Biochemist: The target is a DUF2693 domain-containing protein from Rikenellaceae: MKRNDLQMIMRRAWTIARTTGKTFNICLVKAWSLYRLTQRMRAGVVRFAYEKADGTLRRAAGTLHEVAATIKGTGRPNDALTIRYYDVEADGWRSFKVENFVTVY

The starting binder is a nanobody: QVKLEESGGGLVQAGRSLRLSCAASEHAFGAALLGWFRQAPGKERESVAVIFVRFDLPSYADSVKGRFTISRDNAKKTLYLQMNSLKPEDTAVYYCAAIFLGEGVRFSWGQGTQVTVSS

In silico complex, binder last:
């Protein structure tokens, strides 16, 4: 794990805490899960769930594997507010706010 | 195996300083993060300051930035919290924590030390 990875984990934990008012313990658990999710998505497809903006649950199959060129076209690396992924079932890019993450399957 | 023991709490006037210490077992000091948390009566336990041990990288709650400093002594296996410009709002039980990152996140806690700031 690189220094920049740790800094992003901590920024996400504090972002979730500010947004939700939840304790840092809960926020760090979520930020760590998001870090692990993104590492696993760089290696393949991962199944996970998050809340959409309308409050409903989305179950996603997402990847960052072999999509690096399209990531450059998005212009948003190192975001503490959102997670971007390629949705293999929807065949397109999606994102969610870090505080809305629920779990990995 | 994980043991954490806080000390240095007490009664102090607002505007003054206090330094907390946490004696940590060797296993506890091998955690990914070490930190200070606090809990005021009737409130949830909140993070005050954490440090990522491998990179010596501190992070602070907004309410204490510029006033509190987390540090450690690897030889003594001791974590410190220097608390300057104390406010009555800083009154709480302060806990030392060791935080392990693996499949999930695991917290190990000390028993706490009371800090009371009078105005």
């Amino acid at each position: 794990m690189k220094r920049n990875d740790l800094q992003m984990i901590m920024r996400r934990a504090w972002t979730i805490a500010r947004t939700t008012g939840k304790t840092f313990n809960i926020c760090l658990v979520k930020a760590w899960s998001l870090y692990r999710l993104t590492q696993r998505m760089r290696a393949g497809v991962v199944r996970f769930a998050y809340e959409k903006a309308d409050g409903t649950l989305r179950r996603a199959a997402g990847t960052l594997h072999e999509v690096a060129a399209t990531i450059k076209g998005t212009g948003r690396p190192n975001d503490a507010l959102t997670i971007r992924y390629y949705d293999v079932e929807a065949d397109g890019w999606r994102s969610f706010k870090v505080e809305n993450f629920v779990t990995v399957y | 195996q994980v043991k954490l023991e806080e000390s240095g709490g007490g009664l102090v006037q607002a505007g003054r300083s206090l330094r907390l210490s946490c004696a940590a077992s060797e296993h506890a000091f091998g955690a990914a993060l070490l930190g200070w948390f606090r809990q005021a009566p009737g409130k949830e336990r909140e993070s005050v300051a954490v440090i990522f041990v491998r990179f010596d990288l501190p992070s602070y709650a907004d309410s204490v930035k510029g006033r509190f400093t987390i540090s450690r002594d690897n030889a003594k296996k001791t974590l410190y919290l220097q608390m300057n410009s104390l406010k009555p709002e800083d009154t709480a039980v302060y806990y030392c924590a060791a935080i392990f990152l693996g499949e999930g996140v695991r917290f190990s806690w000390g028993q706490g030390t009371q800090v009371t700031v009078s105005s």

Where do they meet?

Structural biologist: On a mostly helical target surface, with L6, Q7, M10, W14 and R18 in one stretch and F24, N25, L28, V29, W32 and R36 in another. Numbering is sequential along each chain, without an antibody scheme. All structures and outcomes here are computed, not measured.

Biochemist: Each trial mutates the binder and is compared with the baseline, the best design so far. What do E103R and F107L in CDR3 do?

Structural biologist: Predicted affinity falls sharply. E103 forms a salt bridge with target R36, and F107 rests against target N25 and L28, but the mutant cannot be placed reliably. Charge repulsion and the missing ring could both contribute.

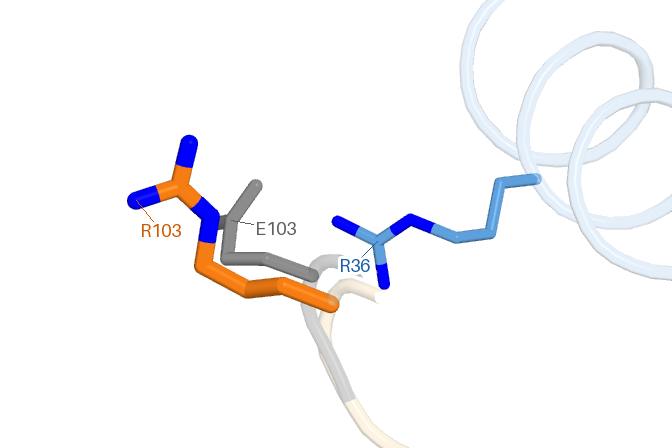
E103R is shown with target R36, the old side chain in gray, the new in orange and the target in blue. The close-ups each come from a single predicted structure, whose polar contacts are dashed; the discussion ignores those that don't recur across predictions.

Biochemist: And S59R in CDR2, with G102V and E103D in CDR3?

Structural biologist: The set is predicted to be damaging. Glancing contacts replace S59's hydrogen bond to target W14, G102's backbone bonds to target W32 and R36, and E103's salt bridge. Aspartate keeps the charge but may be too short. Binder D62 also loses its salt bridge to target R18, and binder W109 leaves target N25.

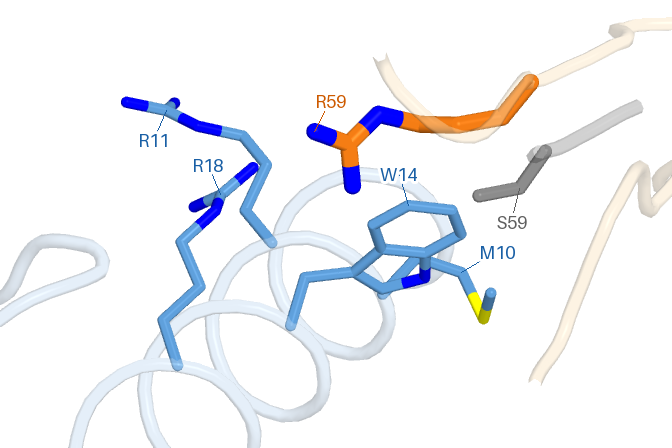
S59R is shown with target M10, R11, W14 and R18.

Biochemist: What about E103L and V105Y in CDR3?

Structural biologist: Predicted affinity falls steeply, and no dependable binding geometry emerges. Leucine cannot form the salt bridge to target R36, and tyrosine may be too large for the place V105 occupies against target L28, V29 and W32.

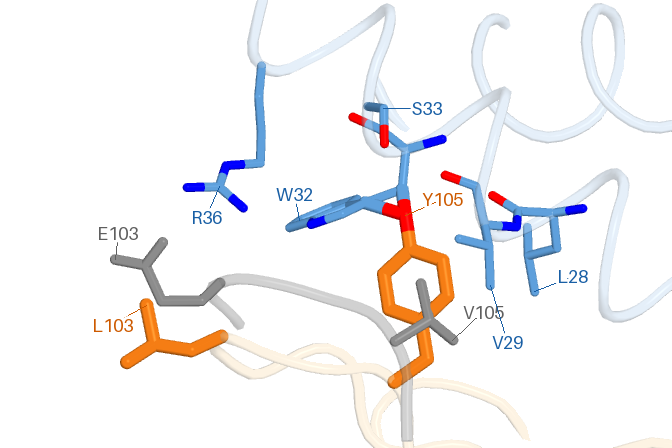
V105Y and E103L are shown with target L28, V29, W32, S33 and R36.

Biochemist: How does F52Y in CDR2 fare?

Structural biologist: It is predicted to be damaging. F52 lies against target L6; tyrosine keeps that contact, reaches target Q7 and M10, and hydrogen-bonds to the L6 backbone. Those gains don't explain the loss, though stripping water from the hydroxyl might be costly.

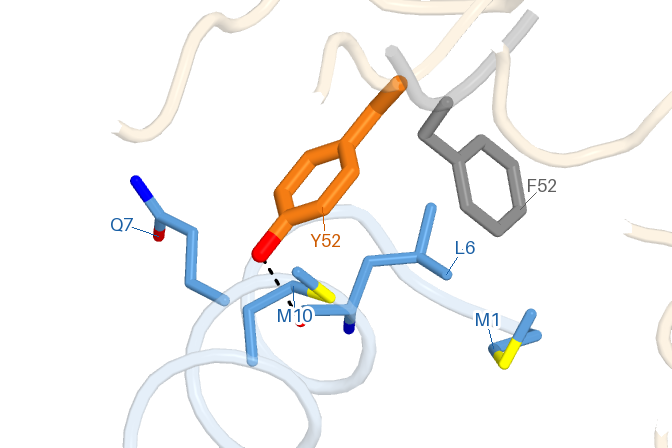
F52Y is shown with target M1, L6, Q7 and M10.

Biochemist: What of F52I and F55R in CDR2, with I99L in CDR3?

Structural biologist: Predicted affinity falls. I52 touches target L6, Q7 and M10. The F55 ring covers target K2, R3 and L6, whereas arginine lies along R3 and hydrogen-bonds to its backbone and to target N4, bringing two positive charges close. L99 only grazes target L28, where I99 sits snugly, and binder W109 leaves target N25. Repulsion and looser packing may outweigh the new bonds.

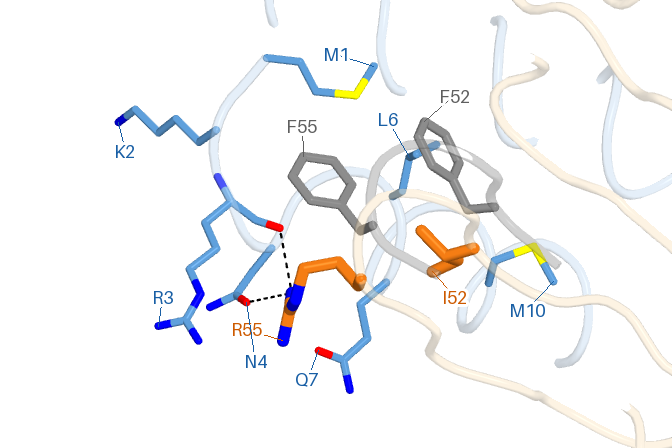
F55R and F52I are shown with target residues including K2, R3, N4, L6 and M10.

Biochemist: And L101A alone, in CDR3?

Structural biologist: That mutation is predicted to be severely damaging. L101 leans on target W32, and with alanine the binder's placement becomes uncertain. A methyl group probably covers too little of the broad indole ring.

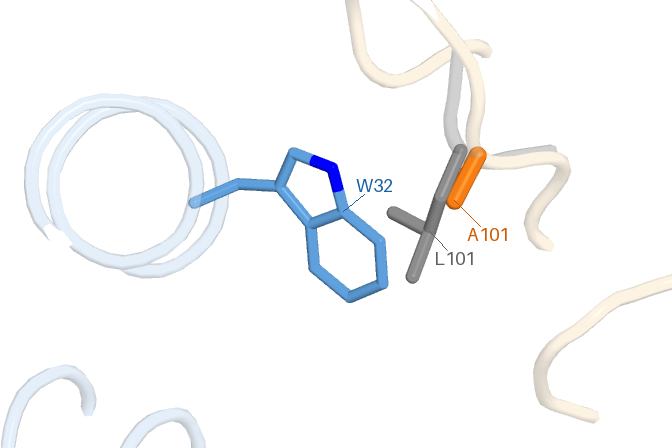
L101A is shown with target W32.

Biochemist: What does F107I do in the same loop?

Structural biologist: Predicted affinity falls, and the new contacts cannot be assigned with confidence. Since isoleucine is also hydrophobic, the surface at target N25 and L28 seems to prefer phenylalanine's flat shape or longer reach.

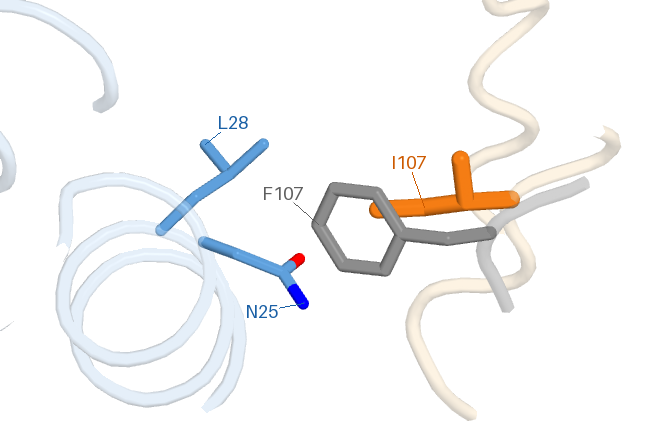
F107I is shown with target N25 and L28.

Biochemist: How about G102E with F107Q?

Structural biologist: Together they are predicted to be highly damaging, leaving no trustworthy model of the complex. Glutamine replaces the ring at target N25 and L28 with a polar group, while glutamate may disturb the backbone shape that lets G102 bond to target W32 and R36.

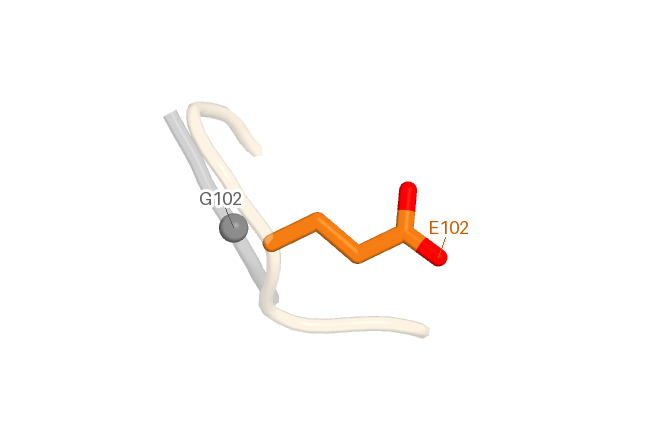
G102E is shown, with no target residue near enough to be drawn.

Biochemist: What happens with F52I in CDR2, plus I99F and G102T in CDR3?

Structural biologist: There is a large fall in predicted affinity. The original residues meet target L6, L28, W32 and R36, but the mutant's position is unresolved. A ring at 99 might crowd target L28, and branched threonine might strain the loop; the trial cannot separate the effects.

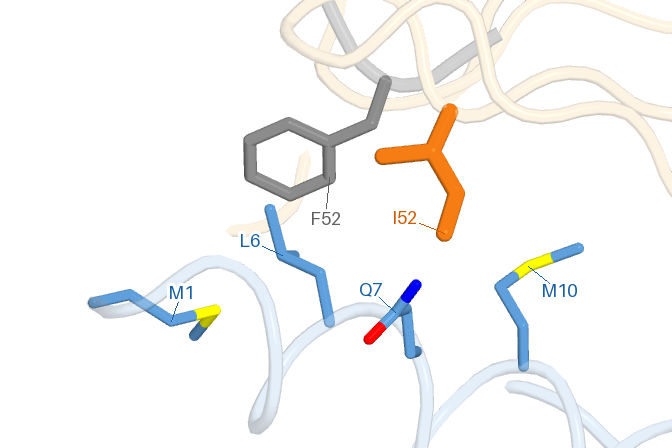
F52I is shown with target M1, L6, Q7 and M10.

Biochemist: And the CDR3 neighbours, G102L and E103R?

Structural biologist: Predicted affinity falls far below the baseline, with no reliable arrangement to inspect. Both original residues bond to target R36. Leucine may restrict the backbone, and arginine would set a like charge against R36.

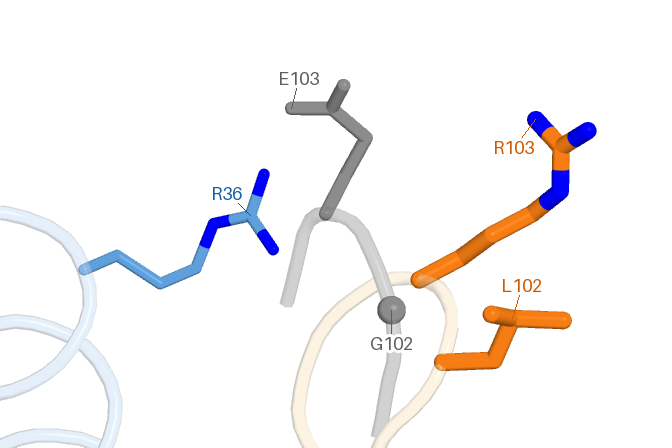
G102L and E103R are shown with target R36.

Biochemist: What about V50L and F55W in CDR2, with F107N in CDR3?

Structural biologist: The combination is predicted to be very damaging, and its contacts are uncertain. V50 meets target M10, and F55 meets target K2, R3 and L6, where larger side chains may fit poorly. Losing the F107 ring is another plausible cause.

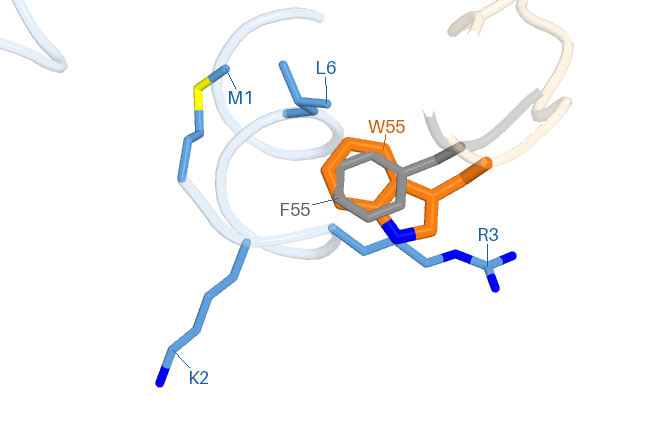
F55W is shown with target M1, K2, R3 and L6.

Biochemist: How does L57Y in CDR2 do alongside L101Q and V105L in CDR3?

Structural biologist: Predicted affinity falls heavily, and the binder has no clear placement. In the baseline, L57 touches target Q7, while L101 and V105 both contact target W32. Polar glutamine or bulkier leucine could upset that hydrophobic cluster.

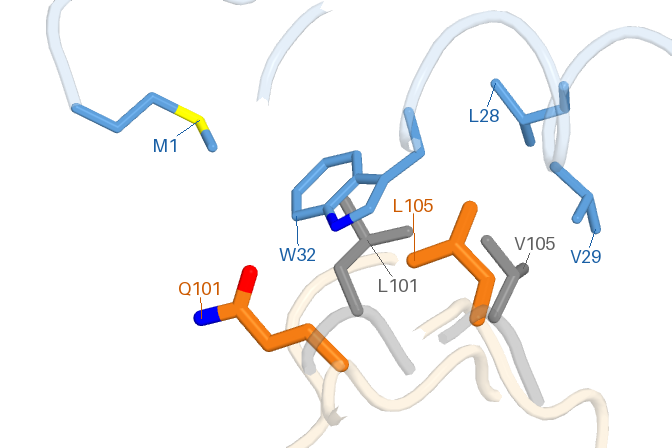
V105L and L101Q are shown with target M1, L28, V29 and W32.

Biochemist: And F52M and L57Y in CDR2, with G102Y in CDR3?

Structural biologist: Predicted affinity rises, so all three enter the baseline, which until now is the starting design. M52 extends beyond target L6 to Q7 and M10, and Y57 stays against Q7. Y102 loses the backbone bonds and only brushes target W32 and R36. Elsewhere, binder L33 gains target L6 and L28, and binder V50 gains target F24. Broader hydrophobic packing may explain the rise, but no single mutation can be credited.

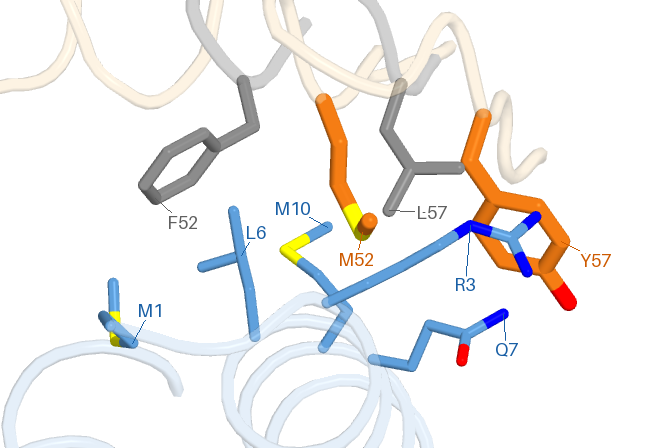
F52M and L57Y are shown with target M1, R3, L6, Q7 and M10.

Biochemist: What does the reversal Y102G do?

Structural biologist: It is predicted to be advantageous and is carried forward. Tyrosine's faint contacts give way to a backbone hydrogen bond with target W32, probably helped by glycine's conformational freedom. This suggests the previous gain comes from the CDR2 pair, despite Y102.

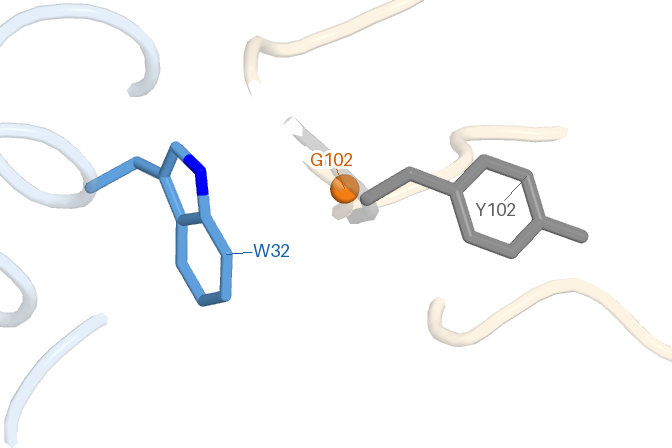
Y102G is shown with target W32.

Biochemist: How about L33V in CDR1?

Structural biologist: Predicted affinity falls sharply. Leucine spans target L6, M10 and L28, while valine, apparently too short, reaches only M10. Binder V50 and S59 lose their packing with target F24 and W14, respectively. Binder E103 regains its salt bridge to target R36, but that does not compensate.

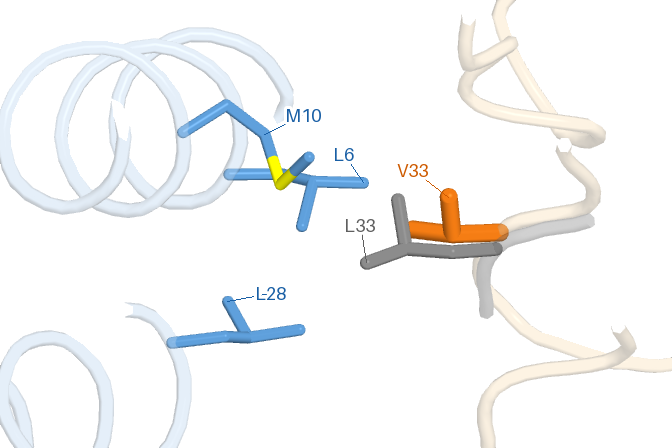
L33V is shown with target L6, M10 and L28.

Biochemist: And L101Y with E103T in CDR3?

Structural biologist: The pair is predicted to be strongly damaging, and the complex is poorly defined. In the baseline, L101 contacts target W32 and E103 makes a backbone hydrogen bond to target R36. Tyrosine may not fit leucine's space, or threonine may reshape the loop.

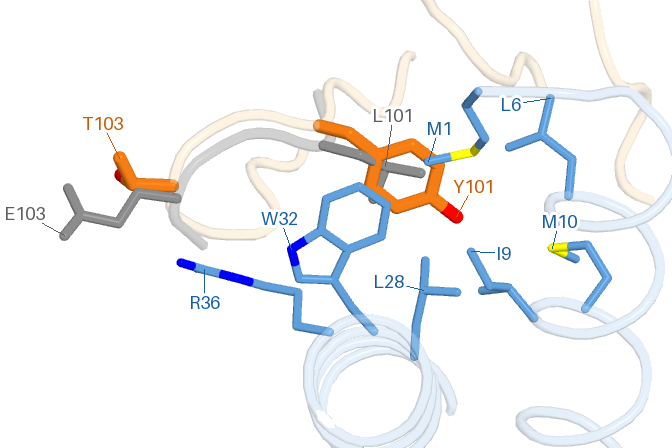
L101Y and E103T are shown with target residues including L28, W32 and R36.

Biochemist: What about L33F in CDR1?

Structural biologist: Predicted affinity rises, and F33 joins the baseline. Like leucine, it touches target L6, M10 and L28, and binder S59 now meets M10 too. Taken with valine's result, this suggests that a larger hydrophobic side chain fills the space better.

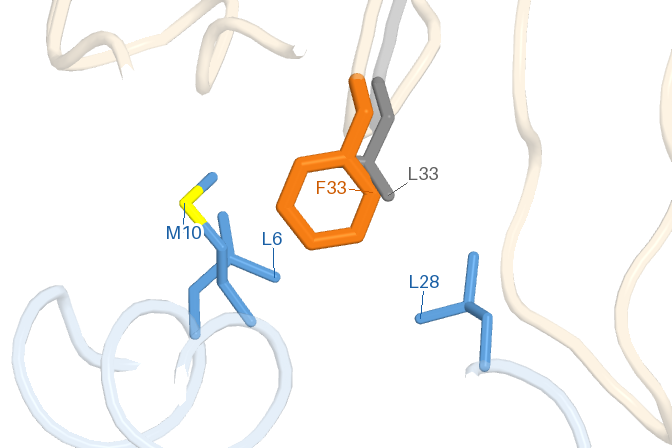
L33F is shown with target L6, M10 and L28.

Biochemist: And M52I with D56G in CDR2?

Structural biologist: They are predicted to be advantageous, and both are kept. I52 retains methionine's contacts with target L6, Q7 and M10, while binder F33 gains target I9. Neither residue at 56 touches the target consistently. Isoleucine may pack more firmly, or glycine may ease the loop's turn. I52 also appears in earlier rejected combinations, so its own contribution is unclear.

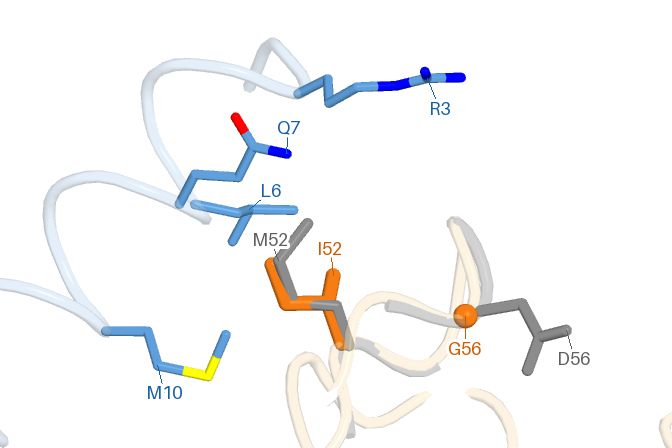
M52I and D56G are shown with target R3, L6, Q7 and M10.

Biochemist: Which design is best overall?

Structural biologist: That baseline, carrying L33F, F52I, D56G and L57Y. Its interface is modelled confidently, and its predicted affinity is far above the start's: QVKLEESGGGLVQAGRSLRLSCAASEHAFGAAFLGWFRQAPGKERESVAVIIVRFGYPSYADSVKGRFTISRDNAKKTLYLQMNSLKPEDTAVYYCAAIFLGEGVRFSWGQGTQVTVSS

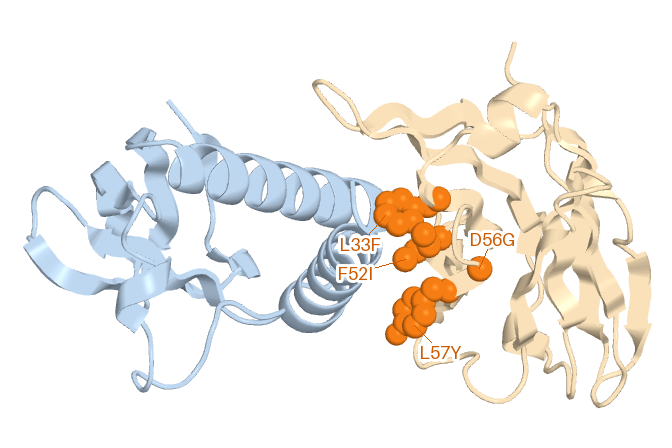
The final complex is shown with the target in pale blue, the binder in pale orange and side chains that differ from the start as orange spheres.

Biochemist: So what does this target want from a binder?

Structural biologist: The predictions favor well-fitted hydrophobic packing. Binder position 33 does best with phenylalanine, spanning target L6, I9, M10 and L28. Nearby, they favor isoleucine or methionine at 52 alongside Y57, with G56 accompanying isoleucine, though only as combinations. Binder F55 stays against target R3 and L6.

In CDR3, they favor leucine at 101 and glycine at 102 against target W32, compact valine at 105, and phenylalanine at 107 against target N25 and L28. The best design also keeps binder F37 and V50 on target F24, binder S59 bonded to target W14, and binder D62 paired with target R18.

They disfavor shortening binder residues 33 or 101, removing the ring at 107, and tyrosine at 52 or 102. Arginine near target R3 or R36 also looks unfavorable, on evidence from combined mutations. An extra hydrogen bond or salt bridge does not by itself ensure higher predicted affinity.